User: The target is ribosomal-protein-alanine N-acetyltransferase from Longimicrobium, and the binder is a nanobody. How does the starting design sit?

Target: MLTPMRLTTPRLIVRLAEADDVSEIVRFFSDNREHLAESRPRMGAEFFTAGFWAAQVRANLAEFRDGRSVRLFFFDAARPERVVGNANFTQIFRSPAYCCVLGYGLDREYEGRGVMREALEAALGYMFTEQNMHRIEANYIPRNERSGRLLRRLGFVVEGFARDYLLLNGKWEDHVRTSLTNPAWREY

Starting design: QVQLQESGGGLEQPGGSLRLSCATSGVNFKFYATGWYRQAPGKQRELVATFISSDSIIYADFVEGRFTISRDNAKNTVYLQMNGLRPEDTAVYYCHAQTIFKLEGRPRQYWGQGTQVTVSS

Reply: All structures and outcomes here are computed predictions, with no binding measurements behind them. Numbering is sequential along each chain, not by an antibody scheme.

In CDR1, the binder's F31 lies against target E121, L124, G125, F128 and L180, mostly a helical surface. In CDR3, F101 and L103 cover neighboring ground around target L7 and Y126, while K102 and E104 pair backbone to backbone with target T8 and R6. The binder's R108 forms a salt bridge with target E130, and Q1, S25 and N28 hydrogen-bond to the target's C-terminal loop.

Each trial edits the incumbent, the best design so far, and is compared with it.

User: What does I100→S/F101→P/R108→D do?

Reply: I100 touches target E121, F101 covers target L7, A122, G125 and Y126, and R108 pairs with target E130. The trial is expected to hurt badly, and no reliable binding mode emerges. Losing the aromatic ring and facing a glutamate with another acid are both plausible causes.

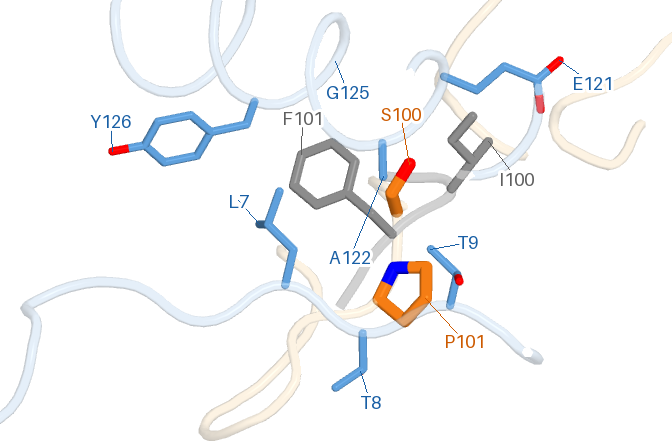
F101→P/I100→S laid onto the incumbent's pose near target L7, E121 and Y126, with old side chains gray, new ones orange and target residues blue. Dashes in these pictures mark polar contacts in a single prediction; the text counts only contacts that most of the models share.

User: And D55→E/E104→D/R108→Y?

Reply: D55 in CDR2 has no steady partner, E104 meets target M5 and the R6 backbone, and R108 holds the salt bridge. This is expected to hurt severely, leaving the binder's placement uncertain. Tyrosine cannot supply arginine's charge, which may contribute.

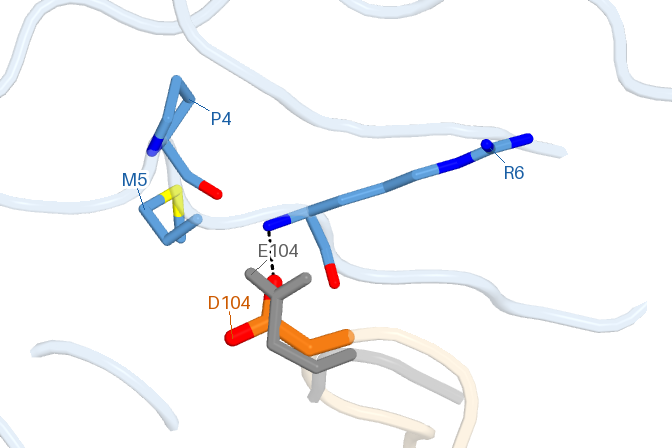
E104→D beside target P4, M5 and R6.

User: What about K30→L/T99→L/R108→N?

Reply: K30 grazes target L154 and G155, T99 makes no steady contact, and R108 pairs with target E130. Expect these edits to hurt greatly. No dependable pose results, and since the other old residues touch so little, the lost salt bridge is the leading suspect.

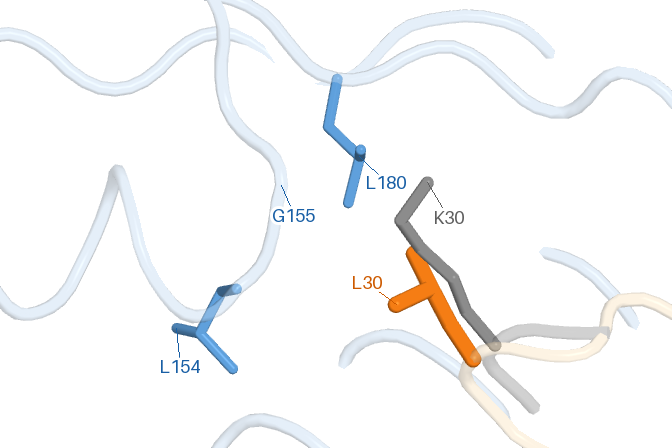
K30→L near target L154, G155 and L180.

User: How does L103→V/E104→A/R108→K fare?

Reply: L103 rests against target L7, Y126 and E130, E104 meets target M5 and R6, and R108 bridges to target E130. The set is expected to hurt a lot, with no convincing complex. Lysine keeps the charge, but every new side chain is shorter and may fail to reach.

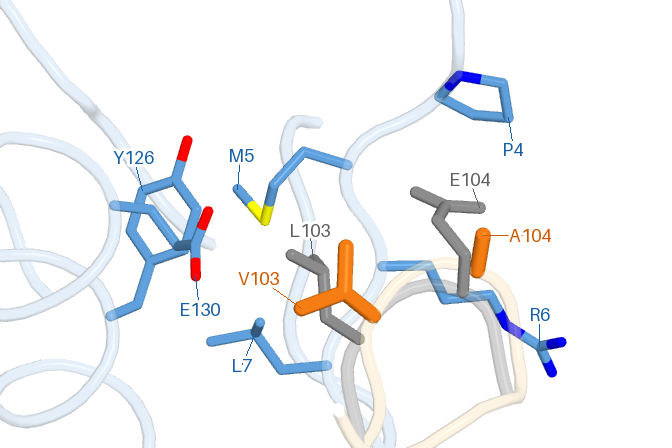
L103→V/E104→A with target M5, R6, L7, Y126 and E130.

User: What happens with V27→I/N28→Y/K102→Q?

Reply: V27 brushes target A184, N28 hydrogen-bonds to target N182, and K102 pairs with the target's T8 backbone. Little change is expected, so the incumbent stays. I27 still brushes A184, while Y28 lies against target F128, N182 and P183 and bonds to the T181 backbone. Q102 keeps the pairing and adds a hydrogen bond to T8. Extra contacts evidently need not improve a design.

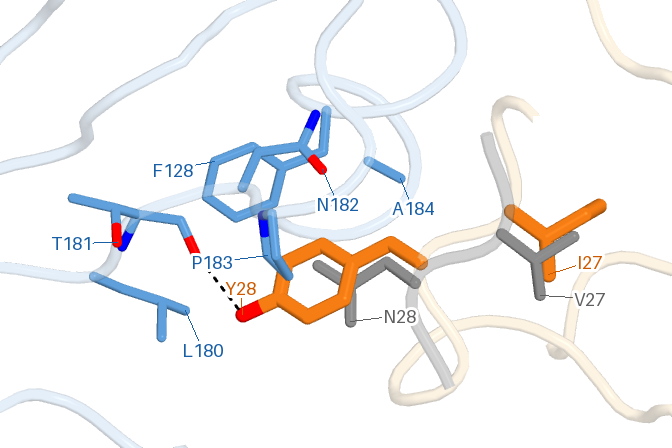
N28→Y/V27→I near target F128, T181, N182, P183 and A184.

User: And K30→R/I100→L/F101→Y?

Reply: K30 skims target L154 and G155, I100 touches target E121, and F101 covers the target patch from L7 to Y126. This trial is expected to help and becomes the incumbent.

R30 settles against L154 and G155 and bonds to the target's R153 backbone, while L100 still touches E121. Y101 keeps the ring's contacts and adds a hydrogen bond to target E130. Elsewhere, the binder's Y32 trades packing for a hydrogen bond with target T129, N28 lets go of target N182, and L103 leaves Y126. Adding polar bonds while preserving the ring may explain the gain, though no edit is isolated.

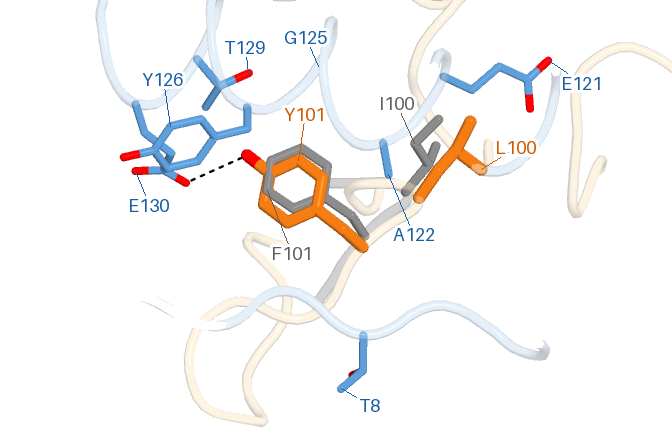
F101→Y/I100→L among target E121, A122, G125, Y126 and E130.

User: What of Y32→H/Y101→P/K102→T?

Reply: Y32 bonds to target T129, Y101 covers its patch and bonds to target E130, and K102 pairs with target T8. The edits are expected to hurt heavily, and the binder has no clear placement. Proline removes the aromatic ring and may distort the adjacent backbone pairing.

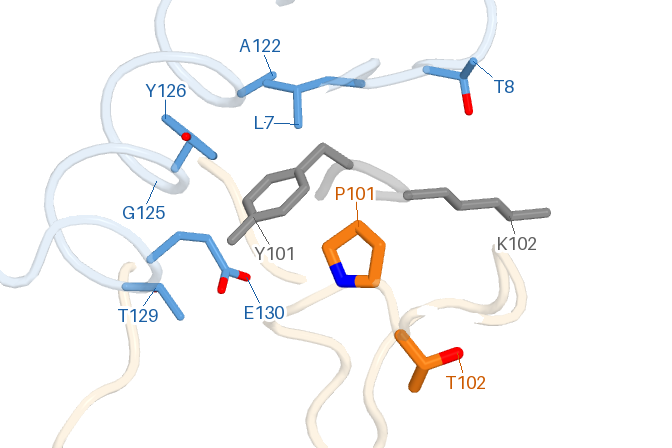
Y101→P/K102→T laid onto the incumbent's pose near target L7, T8, Y126 and E130.

User: What does F31→N/S53→R/K102→H give?

Reply: F31 fills the site around target L124, G125 and F128, S53 grazes target R117 and E121, and K102 pairs with target T8. It is expected to hurt sharply, without a trustworthy pose. Small, polar asparagine probably covers that hydrophobic site poorly, and R53 may be repelled by R117.

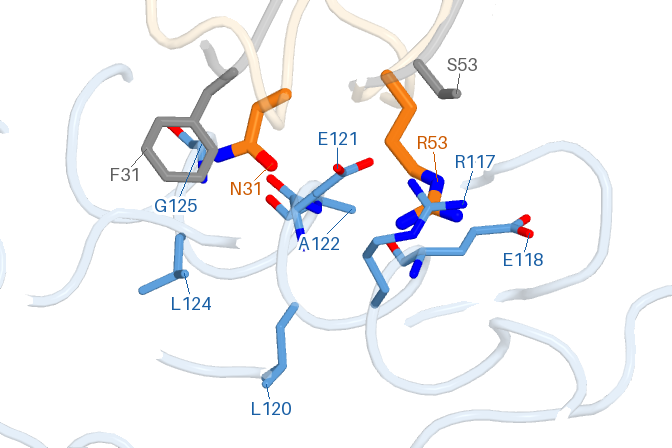
F31→N/S53→R laid onto the incumbent's pose near target R117, E121, L124 and G125.

User: And F31→Y/D55→P/L100→V?

Reply: F31 occupies the same site, D55 now forms a salt bridge with target R117, and L100 touches target E121. The combination is expected to hurt substantially. Y31 keeps target L124, G125 and F128 but loses E121 and L180, P55 has no steady partner, and V100 still meets E121. The binder's Y32 also loses its bond to target T129. A shifted ring and the missing salt bridge could both matter.

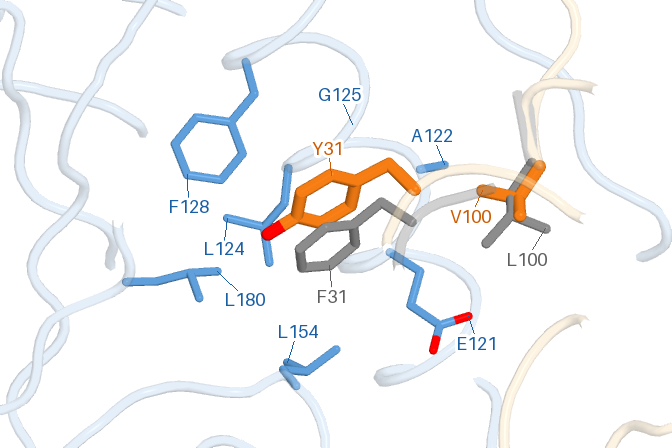
F31→Y/L100→V with target E121, L124, G125, F128 and L180.

User: How about S53→R/L103→G/R108→K?

Reply: S53 lightly meets target R117 and E121, L103 lies against target L7 and E130, and R108 leans on and pairs with E130. Expect this to hurt considerably, with the docking left unresolved. Glycine offers L7 no side chain and may loosen the loop, though either other edit could share the blame.

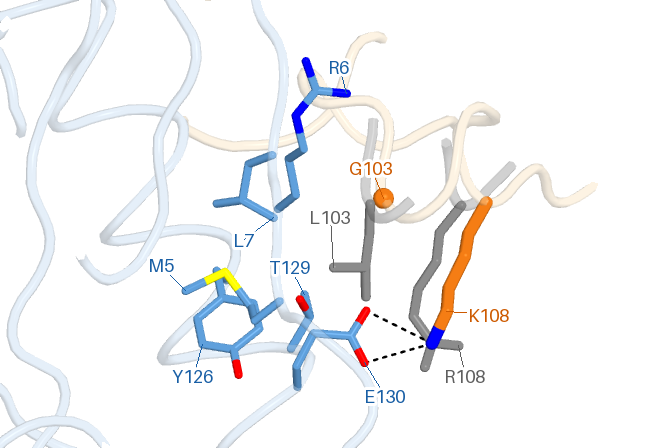
L103→G/R108→K near target L7, Y126 and E130.

User: What comes of S54→A/L103→A/E104→D?

Reply: S54 hydrogen-bonds to target R117 and E121, L103 contacts target L7 and E130, and E104 bonds to the target's R6 backbone. These edits are expected to hurt badly. Only glancing contacts remain: A54 with E121, A103 with R6 and L7, and D104 with R6. Losing a hydroxyl, hydrophobic bulk and backbone pairing probably weakens the hold of both CDR2 and CDR3.

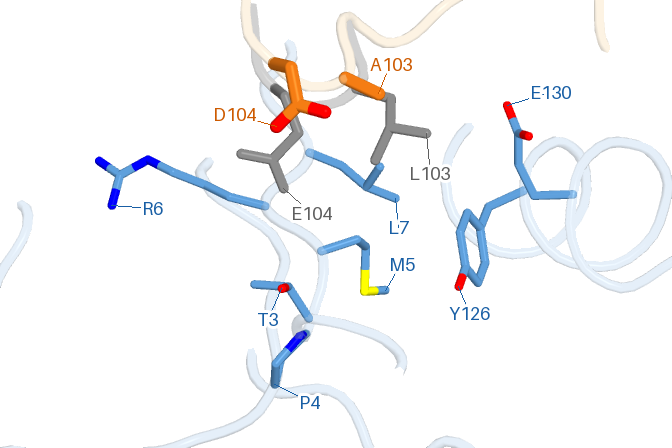
L103→A/E104→D beside target R6, L7 and E130.

User: And Y32→A/K102→E/E104→N?

Reply: Y32 bonds to target T129, while K102 and E104 pair with the target's backbone at T8 and R6. The trial is expected to help, and all its edits pass into the incumbent.

A32 has no steady contact, but E102 and N104 preserve the backbone bonds. The binder's G26 gains a backbone bond with target A184, and N28 meets target F128 and regains N182. R108 keeps its salt bridge, though not its packing against target E130. The smaller residue at 32 may let CDR1 settle closer, but it is not tested alone.

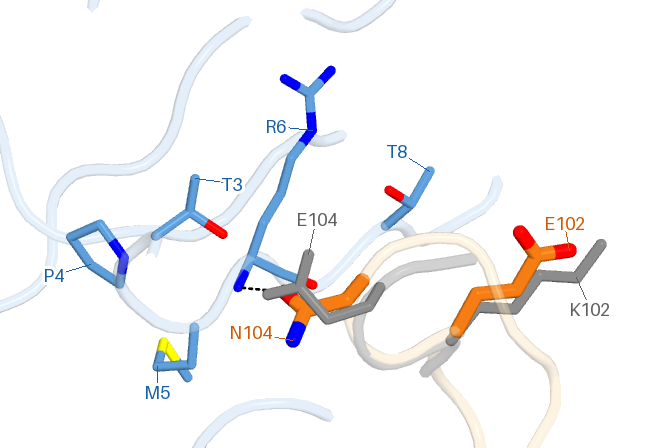
E104→N/K102→E alongside target M5, R6 and T8.

User: What about R30→M/F31→Y/L100→N?

Reply: R30 rests on target L154 and G155, F31 fills its site and here also reaches L154, and L100 touches target E121. This is expected to hurt greatly, and no credible arrangement appears. Added polarity at 31 and 100 may disturb the packing around E121.

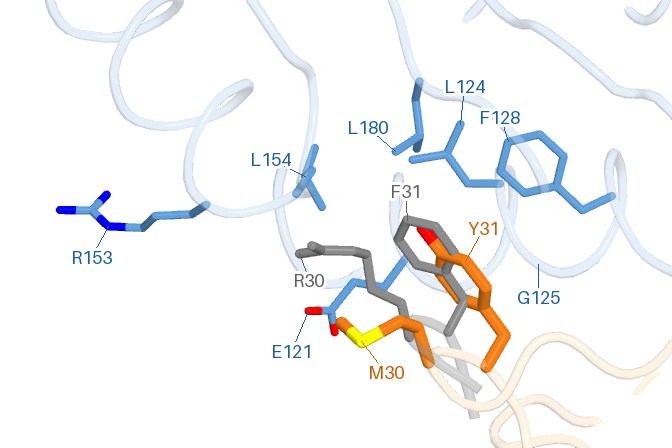
F31→Y/R30→M near target L124, F128, R153 and L154.

User: What does I52→P/Q98→R/T99→S do?

Reply: I52 in CDR2, and Q98 and T99 in CDR3, have no steady contact with the target. The edits are expected to help and are carried into the incumbent. The new residues make no steady contact either, so the interface does not explain the gain. An effect on loop shape is possible.

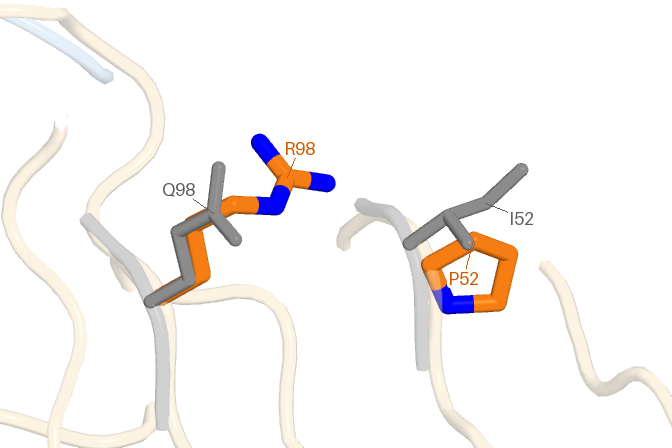
I52→P/Q98→R, with no target residue close enough to be drawn.

User: And R30→Y/F31→I/E102→L?

Reply: R30 lies on target L154 and G155, F31 spans its site from target E121 to L180, and E102 pairs with target T8. The set is expected to hurt severely. Y30 and L102 keep their predecessors' contacts, but I31 retains only target L124 and F128. The binder's G26 and N28 also lose their bonds to target A184 and N182. Branched isoleucine probably cannot replace a flat ring over target G125.

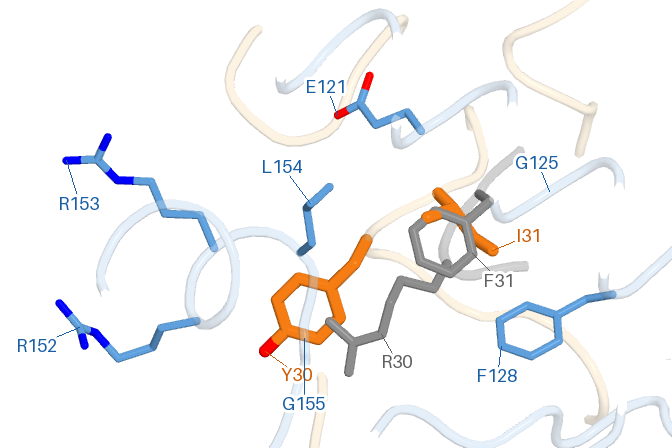
F31→I/R30→Y near target E121, G125, F128, L154 and G155.

User: How does G26→D/N28→L/L103→K do?

Reply: G26 bonds to the target's A184 backbone, N28 touches target F128 and bonds to T129 and N182, and L103 contacts target L7 and E130. Expect it to hurt a great deal. D26 rests on target P183 instead, L28 has no steady partner, and the binder's V27 moves against F128 and N182. K103 gains a salt bridge with E130 but leaves L7, and the binder's N104 detaches from target R6. The new charge pair seemingly cannot offset the lost packing and hydrogen bonds.

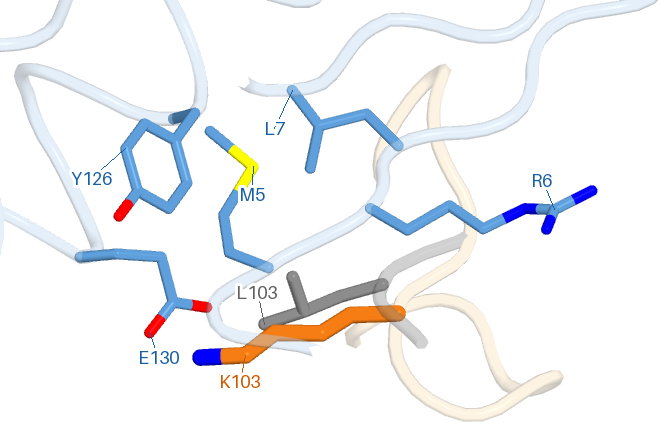
L103→K with target R6, L7, Y126 and E130.

User: What happens with F31→Y/S54→D/Y101→S?

Reply: F31 sits in its hydrophobic site, S54 bonds to target R117 and E121, and Y101 covers target L7, A122, G125 and Y126 while bonding to E130. The trial is expected to hurt heavily. Y31 keeps the ring's contacts and adds a bond to the target's L154 backbone, but D54 loses its partners and S101 only skims the surface. That points toward 54 and 101: aspartate may be repelled by E121, and serine leaves the patch largely bare.

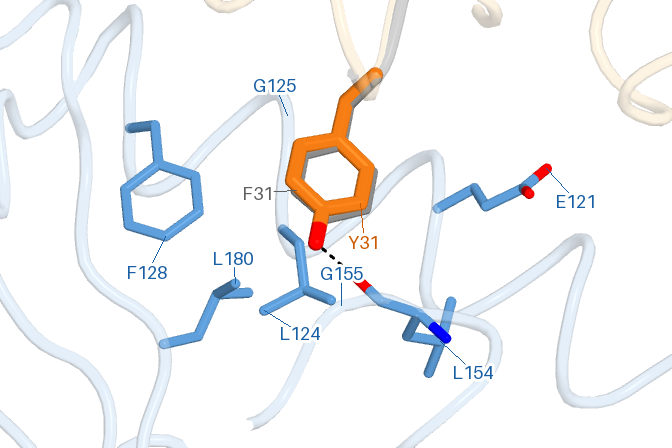
F31→Y among target E121, L124, G125, F128, L154 and L180.

User: And F31→I/S54→R/L103→G?

Reply: F31 covers the target's L124 and F128 site, S54 bonds to target R117 and E121, and L103 meets target L7 and E130. These edits are expected to hurt badly, leaving no well-defined complex. Hydrophobic coverage probably shrinks in both CDR1 and CDR3, while arginine may crowd R117.

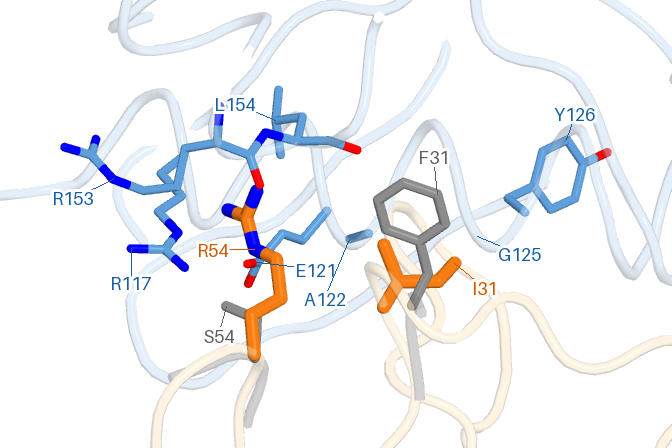
F31→I/S54→R laid onto the incumbent's pose near target R117, E121 and G125.

User: Which design is best overall, and what does this target want?

Reply: The best combines K30→R/I100→L/F101→Y, Y32→A/K102→E/E104→N and I52→P/Q98→R/T99→S. It is predicted to be far better than the start, with a confidently modelled interface.

Final design: QVQLQESGGGLEQPGGSLRLSCATSGVNFRFAATGWYRQAPGKQRELVATFPSSDSIIYADFVEGRFTISRDNAKNTVYLQMNGLRPEDTAVYYCHARSLYELNGRPRQYWGQGTQVTVSS

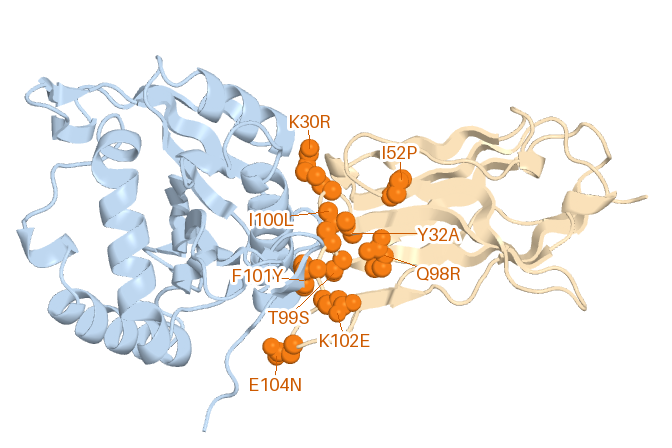
The final complex, with the target pale blue, the binder pale orange and side chains that differ from the start as orange spheres.

The predictions favor a hydrophobic core on the binder: phenylalanine at 31 over target L124, G125 and F128, an aromatic at 101 over target A122, G125 and Y126, and leucine at 103 against target L7. Tyrosine suits 101 because it also reaches target E130.

Around that core, they favor R108 opposite target E130, S54 and D55 toward target R117, R30 against target L154, and G26 and N28 along the target's C-terminal loop. Binder positions 102 and 104 work through backbone bonds with target T8 and R6, so preserving that geometry seems more important than their charges. Position 32 can be small.

The predictions argue against proline or serine at 101, shortening 104 to aspartate or alanine, and replacing F31, S54, L103 or R108. Since edits always come in groups, these preferences are inferred rather than isolated.